Researcher: How does a nanobody grip a site that mixes exposed backbone, hydrophobic side chains and charges of both signs? The target is a SPOR domain-containing protein from Cyanophyceae.

Target sequence: MFNPPNPLPQPHQATQSPPILNRKAVRYCHIVLPDLPKPVSAILYGGKLYSYVRLYPTLASAQRATERLMVRGNTVVLTEVRKGLIVWVFESDAQPVSPANPRRPTIR

Starting nanobody: EVQLVESGGGLVQAGESLRLSCAASGSTSKILGMGWYRQPPGKQREGVAAITNEGKKHYAESVKGRFAISKANAKNTVYLQMNSLRPEDTAVYYCKVTHDNIKYWGQGTQVTVSS

Structure prediction before any mutation:
Amino acid sequence: MFNPPNPLPQPHQATQSPPILNRKAVRYCHIVLPDLPKPVSAILYGGKLYSYVRLYPTLASAQRATERLMVRGNTVVLTEVRKGLIVWVFESDAQPVSPANPRRPTIR
Amino acid sequence: EVQLVESGGGLVQAGESLRLSCAASGSTSKILGMGWYRQPPGKQREGVAAITNEGKKHYAESVKGRFAISKANAKNTVYLQMNSLRPEDTAVYYCKVTHDNIKYWGQGTQVTVSS
């Protein structure tokens, strides 16, 4: 059971897939999470930070992973990339590594 | 897959202490971090304390000096010692475990601090 439902699912959208975003719709960055020792890859989308989970080579495999994450109370978005789909999870307590210096994972 | 079992919540008077426990079981070999969050009545969930797999600890400013996070690696268990409790600490407390980039949340345990 999801004790903190975030966001509330609508009754007729229990199988709702998360948005699949174009790479141009997100900003790549790194974030610090208080429970992890090293910064992790993330995206900024809609004012929210999402941490990298995994690249999946097919839509079907990404959808299965997304369903498992959502059952555990996670908010998920996907980005379409050349090699498939990257799954990202919302992090409410993330801090950007360099908020004044927007970065992409490969720019350095 | 990771399963979480939380315990230790309850009703206490202001100034008293509680100790929360969260035991992780299942596929626990890649636990990267553990932490505690809380959701006060009518408010959004907020971070309370976290501990990395290297043992580094982080606390919300509102609980520093009163709460202490610790872990027992052999038991894959994280603890939150809550001292000098105040009515504003009243919330549902949730355990979070990060395993292989996946976030697992516990079911929550109620902590109520009366004045």
């Amino acid at each position: 059971m999801f004790n903190p439902p975030n966001p509330l699912p609508q009754p007729h959208q229990a199988t709702q897939s998360p948005p699949i975003l174009n790479r141009k719709a997100v900003r790549y960055c790194h974030i610090v999470l208080p429970d992890l020792p090293k910064p992790v890859s993330a995206i900024l989308y809609g004012g929210k930070l999402y941490s990298y989970v995994r690249l999946y080579p097919t839509l079907a495999s990404a959808q299965r992973a997304t369903e498992r994450l959502m059952v555990r109370g996670n908010t998920v978005v996907l980005t379409e990339v050349r090699k498939g789909l990257i799954v990202w999870v919302f992090e409410s307590d993330a801090q950007p590594v360099s908020p004044a210096n927007p970065r992409r994972p490969t720019i350095r | 897959e990771v399963q979480l079992v939380e315990s230790g919540g309850g009703l206490v008077q202001a100034g008293e202490s509680l100790r929360l426990s969260c035991a992780a079981s299942g596929s626990t070999s890649k636990i990267l971090g553990m932490g505690w969050y809380r959701q006060p009545p009518g408010k959004q969930r907020e971070g309370v304390a976290a501990i990395t797999n290297e043992g580094k600890k982080h606390y919300a400013e509102s609980v520093k000096g009163r709460f202490a996070i610790s872990k027992a690696n052999a038991k894959n268990t994280v603890y939150l010692q809550m001292n000098s409790l105040r009515p504003e600490d009243t919330a549902v407390y949730y355990c979070k475990v990060t395993h292989d980039n996946i976030k697992y949340w516990g079911q929550g345990t109620q902590v109520t601090v009366s004045s």

Modeller: It has to match each kind of surface. Every structure and verdict here comes from prediction, with no affinity measured. Numbering runs sequentially along each chain, rather than following an antibody scheme.

At the start, the binder's CDR2 lies against target P34, D35, L36 and P37. Its CDR3 reaches target L36, R54 and R72, with binder K96 and K103 both pairing with target E91.

Researcher: What does H99Q do in CDR3?

Modeller: It is predicted to be beneficial and becomes the baseline. Neither side chain holds a steady target contact, but the pose shifts and binder I102 now packs against target R72, so the benefit may be indirect.

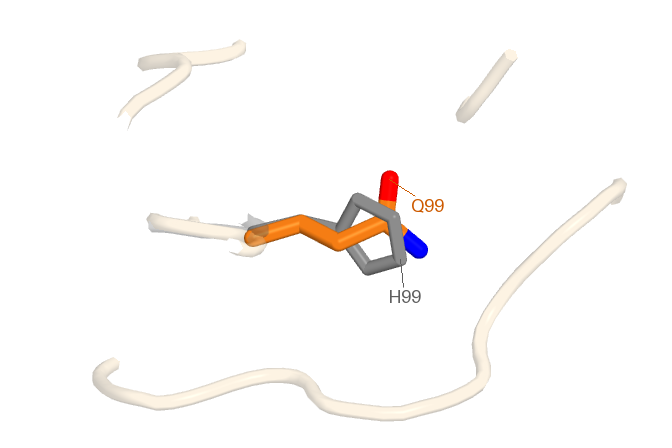
H99Q, with no target residue near enough to draw; close-ups show old side chains gray, new ones orange and target residues blue. Only one of the repeated predictions is pictured each time, with dashes for its possible hydrogen bonds; a bond that most other predictions lack is treated as absent in the text.

Researcher: And N53S+H58N in CDR2?

Modeller: The pair is predicted to be neutral and is not kept. Binder position 53 stays peripheral, while N58 preserves histidine's packing and backbone hydrogen bond with target P34. Binder I102 loses target R72 without evident cost.

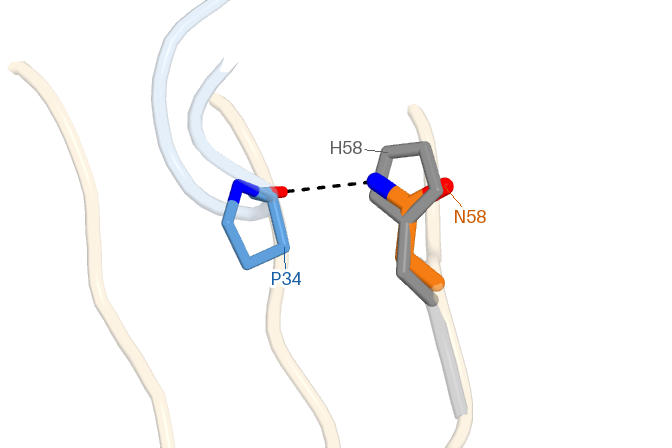
H58N beside target P34.

Researcher: What about N101Y in CDR3?

Modeller: It is predicted to bind much worse. Binder N101 packs against target V53 and hydrogen-bonds to its backbone. Tyrosine only grazes target Y52 and V53, the pose moves, and the I102 contact with target R72 goes. The ring may be too large to sit close against this strand.

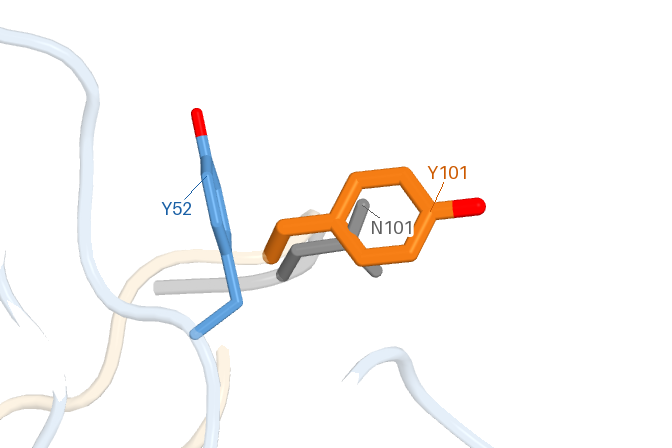
N101Y near target Y52, with the old binder laid onto the new pose.

Researcher: And N101T?

Modeller: Threonine is predicted to bind better and joins Q99 in the baseline. It retains both the packing and the backbone hydrogen bond with target V53. Its compact, branched shape may fit more snugly, though the contacts show no difference.

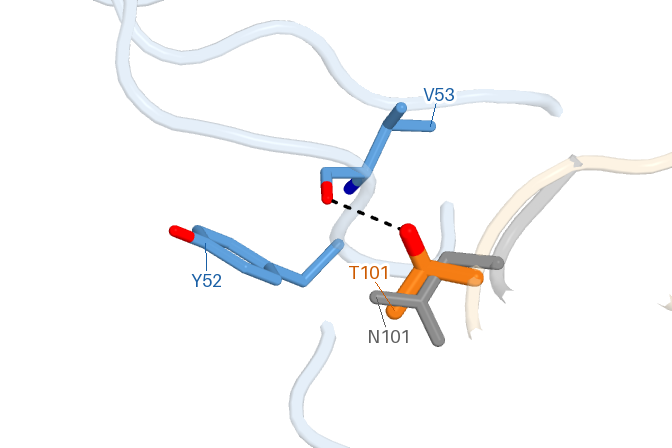
N101T beside target Y52 and V53.

Researcher: How does G33K+Y104F fare, across CDR1 and CDR3?

Modeller: The pair is predicted to be strongly deleterious, with no reliable pose. In the baseline, binder G33 brushes target D35 and L36, and binder Y104 rests against target R72. This round cannot separate the added lysine from the lost hydroxyl.

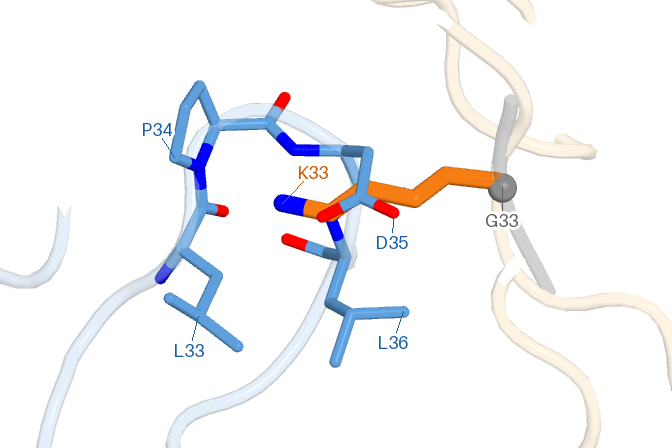
G33K near target L33, P34, D35 and L36, laid onto the earlier pose.

Researcher: What happens with L32H in CDR1?

Modeller: Predicted binding is much worse. Binder L32 packs against target L36, whereas histidine hardly reaches target D35 and L36 in a shifted pose. A polar ring probably replaces that leucine-to-leucine contact poorly.

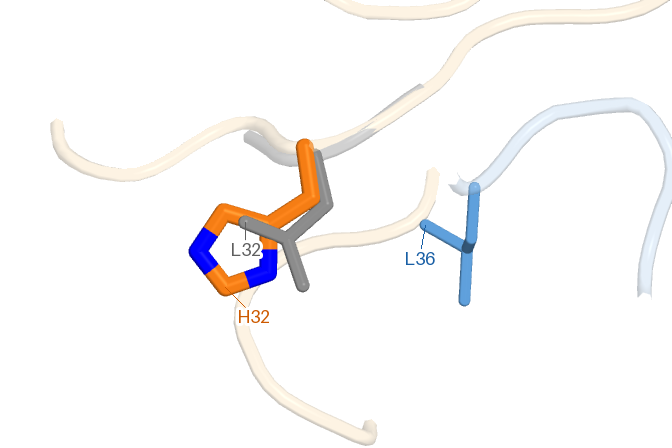
L32H beside target L36.

Researcher: And G33K alone?

Modeller: It too is predicted to be strongly deleterious, so the lysine suffices without Y104F. No dependable pose emerges. Glycine may be what lets the binder approach target D35 and L36 so closely.

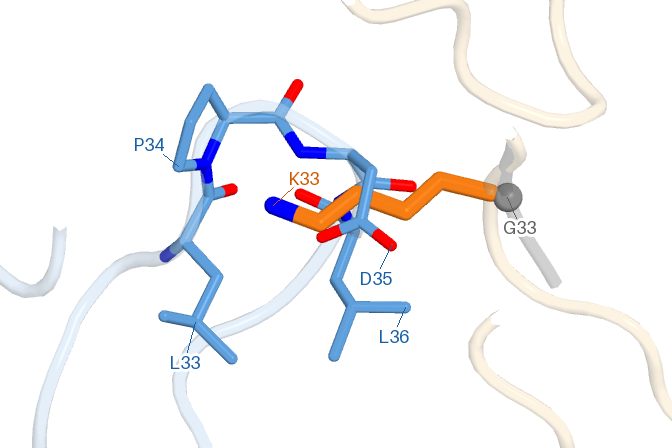
G33K against target L33 through L36, overlaid on the earlier pose.

Researcher: What does K96Y do at the base of CDR3?

Modeller: It is predicted to bind far worse, and its placement becomes uncertain. Binder K96 forms a salt bridge with target E91, which uncharged tyrosine cannot supply. Added bulk may also contribute.

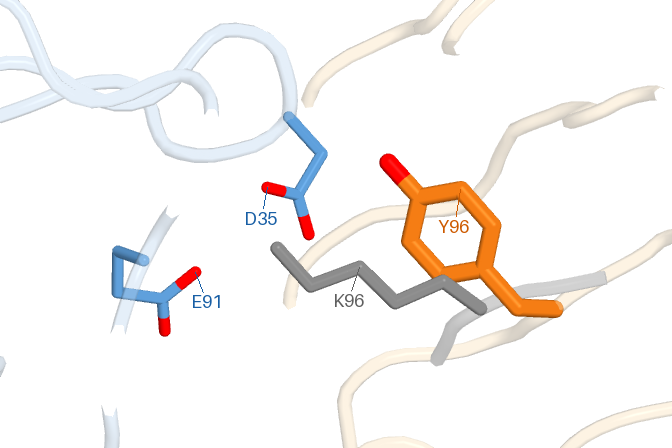
K96Y near target D35 and E91.

Researcher: And K96M+T101Y?

Modeller: Together they are predicted to be strongly deleterious, leaving no credible pose. Methionine removes a charge facing target E91, and tyrosine displaces the threonine bonded to target V53. Tyrosine already fares poorly there in round three, so methionine's share is unknown.

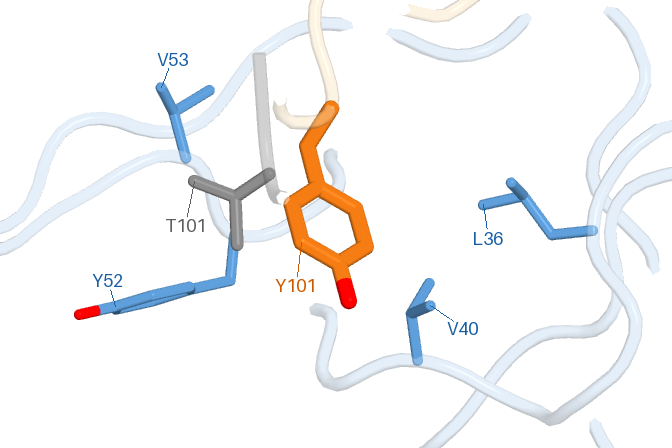
T101Y among target L36, V40, Y52 and V53.

Researcher: What about G33R+N53T, in CDR1 and CDR2?

Modeller: This pair is predicted to bind much worse, without a settled pose. Binder N53 only skims target P37, while arginine adds bulk beside target D35 and L36. The lysine result casts suspicion on arginine, but this round isolates neither change.

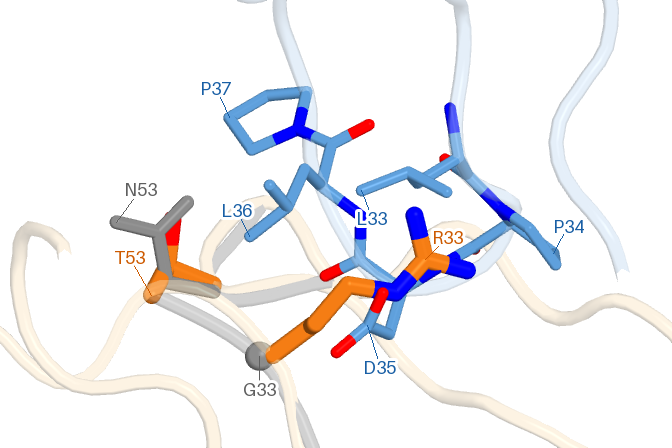
G33R+N53T near target L33 through P37, laid onto the earlier pose.

Researcher: And G33R by itself?

Modeller: Arginine alone is predicted to be strongly deleterious, again with no trustworthy pose. Although target D35 is acidic, both long basic replacements fare badly, suggesting that space or glycine's backbone flexibility outweighs charge attraction.

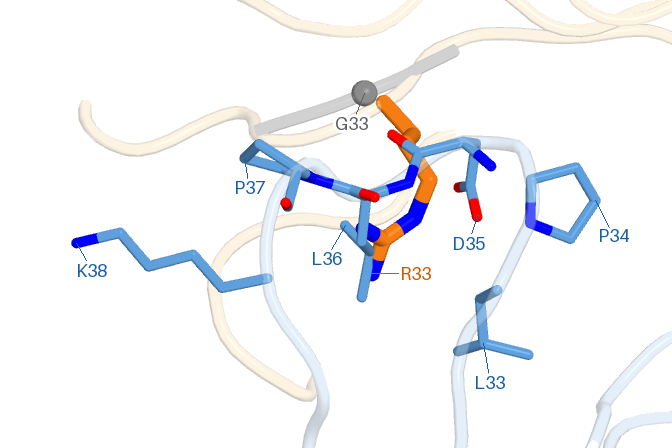
G33R near target L33 through K38, overlaid on the earlier pose.

Researcher: How does T101I compare?

Modeller: It is predicted to bind far worse. Isoleucine packs against target Y52, V53 and R54, but the hydrogen bond to V53's backbone disappears. In the shifted pose, binder K96 gains a salt bridge with target D35, while binder T52 loses target P37 and binder K103 loses target N74 and V89. Broader packing apparently cannot compensate.

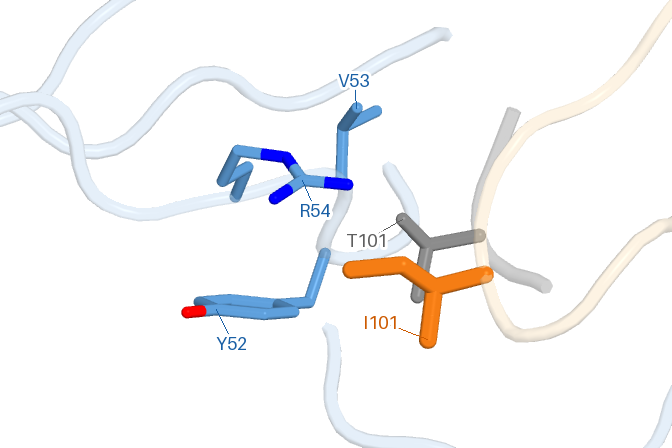
T101I beside target Y52, V53 and R54.

Researcher: And T101D?

Modeller: Aspartate is predicted to be strongly deleterious, with no convincing placement. Unlike threonine or asparagine, its side chain cannot ordinarily donate a hydrogen bond, and burying its charge against target V53 could be costly, even with target R54 nearby.

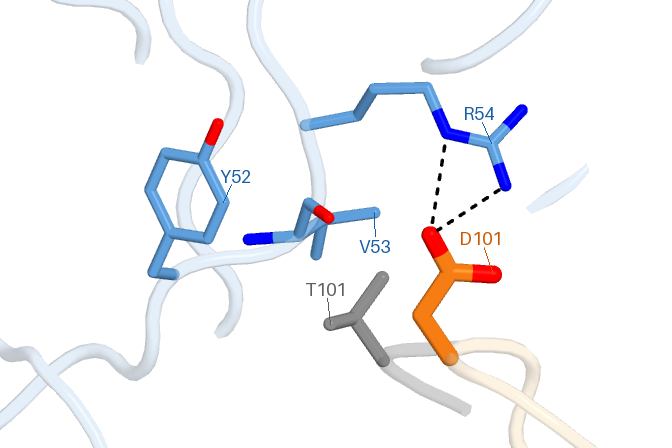
T101D near target Y52, V53 and R54.

Researcher: What about K30G+T101N, in CDR1 and CDR3?

Modeller: The pair is predicted to bind worse. The pose shifts, though binder position 30 has no steady contact either way and asparagine keeps both interactions with target V53. This agrees with the earlier preference for threonine, but K30G could contribute.

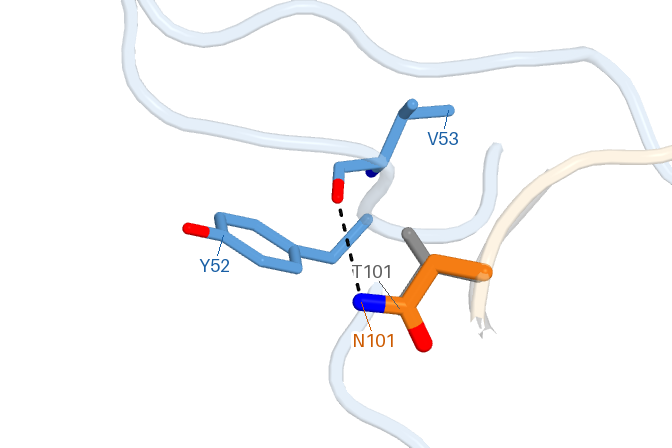
T101N beside target Y52 and V53.

Researcher: What does T98D do in CDR3?

Modeller: It is predicted to be strongly deleterious, and the pose becomes unreliable. Binder T98 hydrogen-bonds to target D35 and packs against target L36. Aspartate would swap that hydroxyl and methyl for a negative charge, probably repelling D35.

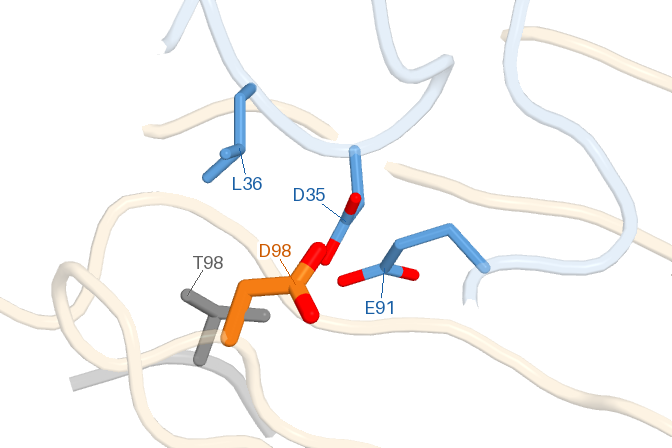
T98D near target D35, L36 and E91, laid onto the earlier pose.

Researcher: And I51F in CDR2?

Modeller: The prediction is neutral, so the baseline stands. Both residues make only glancing contact with target D35. As the pose shifts, binder K96 gains a salt bridge to D35 and binder H58 loses its hydrogen bond to target P34, effects that may cancel.

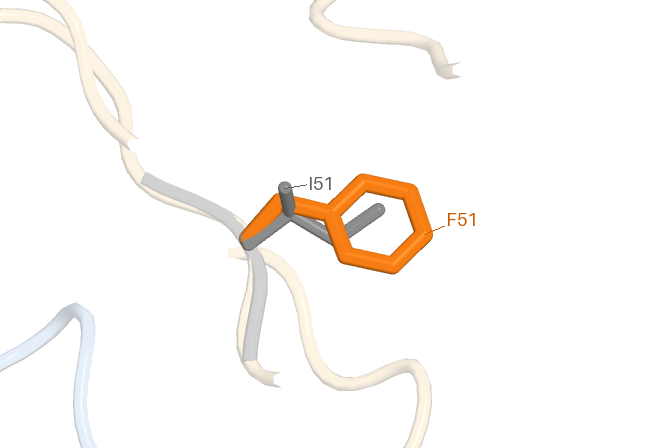
I51F, with no target residue near enough to draw.

Researcher: How does K103H fare in CDR3?

Modeller: Histidine is predicted to bind much worse, with no well-defined pose. Binder K103 pairs with target E91, packs against target V89 and makes a backbone hydrogen bond with target N74. Shorter and mostly uncharged, histidine probably lacks both the reach and the charge.

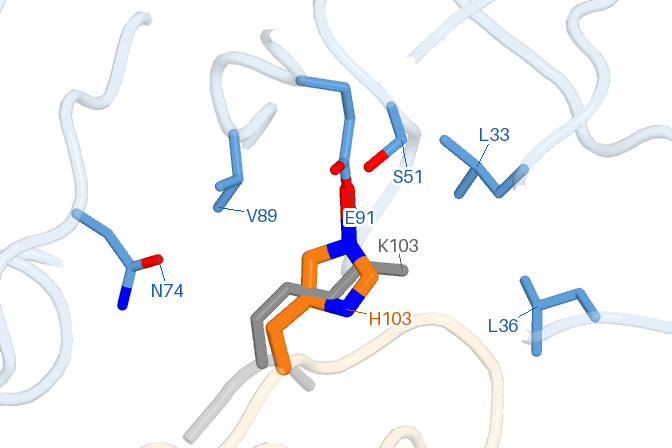
K103H among target L33, L36, S51, N74, V89 and E91.

Researcher: And M34R+T52D, in CDR1 and CDR2?

Modeller: The pair is predicted to be beneficial and enters the baseline. Binder R34, like methionine, only brushes target D35. Binder D52 keeps threonine's packing against target L36 and P37 but leaves D35.

The pose shifts: binder R45 gains hydrogen bonds to target N74 and the backbone of target R72, and binder K96 adds a salt bridge with target D35. Binder Y37 loses target D93, and binder K103 loses its bond to N74. The rearrangement may explain the gain, but neither change can be credited alone.

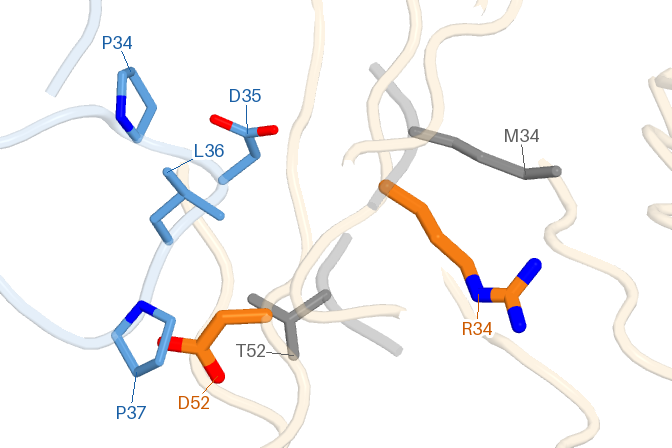
M34R+T52D near target P34, D35, L36 and P37.

Researcher: Which design comes out best overall?

Modeller: The one carrying M34R+T52D+H99Q+N101T. It is predicted to bind far better than the start, with a confidently modelled interface.

Final nanobody: EVQLVESGGGLVQAGESLRLSCAASGSTSKILGRGWYRQPPGKQREGVAAIDNEGKKHYAESVKGRFAISKANAKNTVYLQMNSLRPEDTAVYYCKVTQDTIKYWGQGTQVTVSS

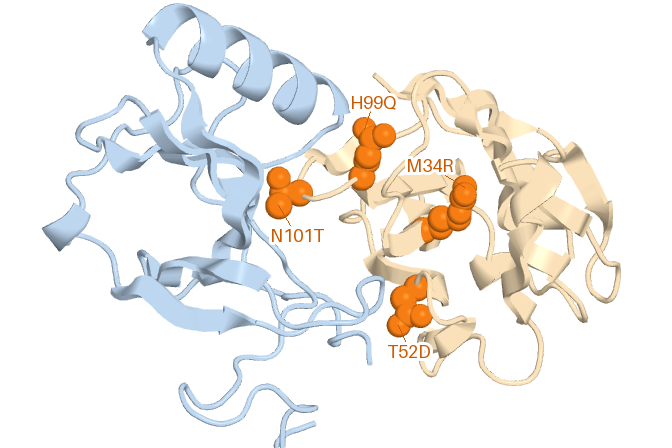
The final complex, with target pale blue, binder pale orange and side chains that differ from the start as orange spheres.

Researcher: What does this target want from a binder?

Modeller: The predictions favor lysines at binder 96 and 103, both pairing with target E91, with K96 also reaching target D35. They favor threonine at binder 98 against target D35 and L36, and a small, neutral, polar residue at binder 101, preferably threonine, against target V53. Beside target L36, they favor leucine at binder 32 and glycine at 33.

Around that core, binder A50, D52 and H58 cover target P34 through P37, and framework R45, W105 and G106 engage target R72. Q99 is favored, as are R34 and D52 together, perhaps through their effect on the pose.

The predictions argue against long basic side chains at binder 33, histidine at 32, aspartate at 98 or 101, bulky or purely hydrophobic residues at 101, and giving up either lysine facing target E91.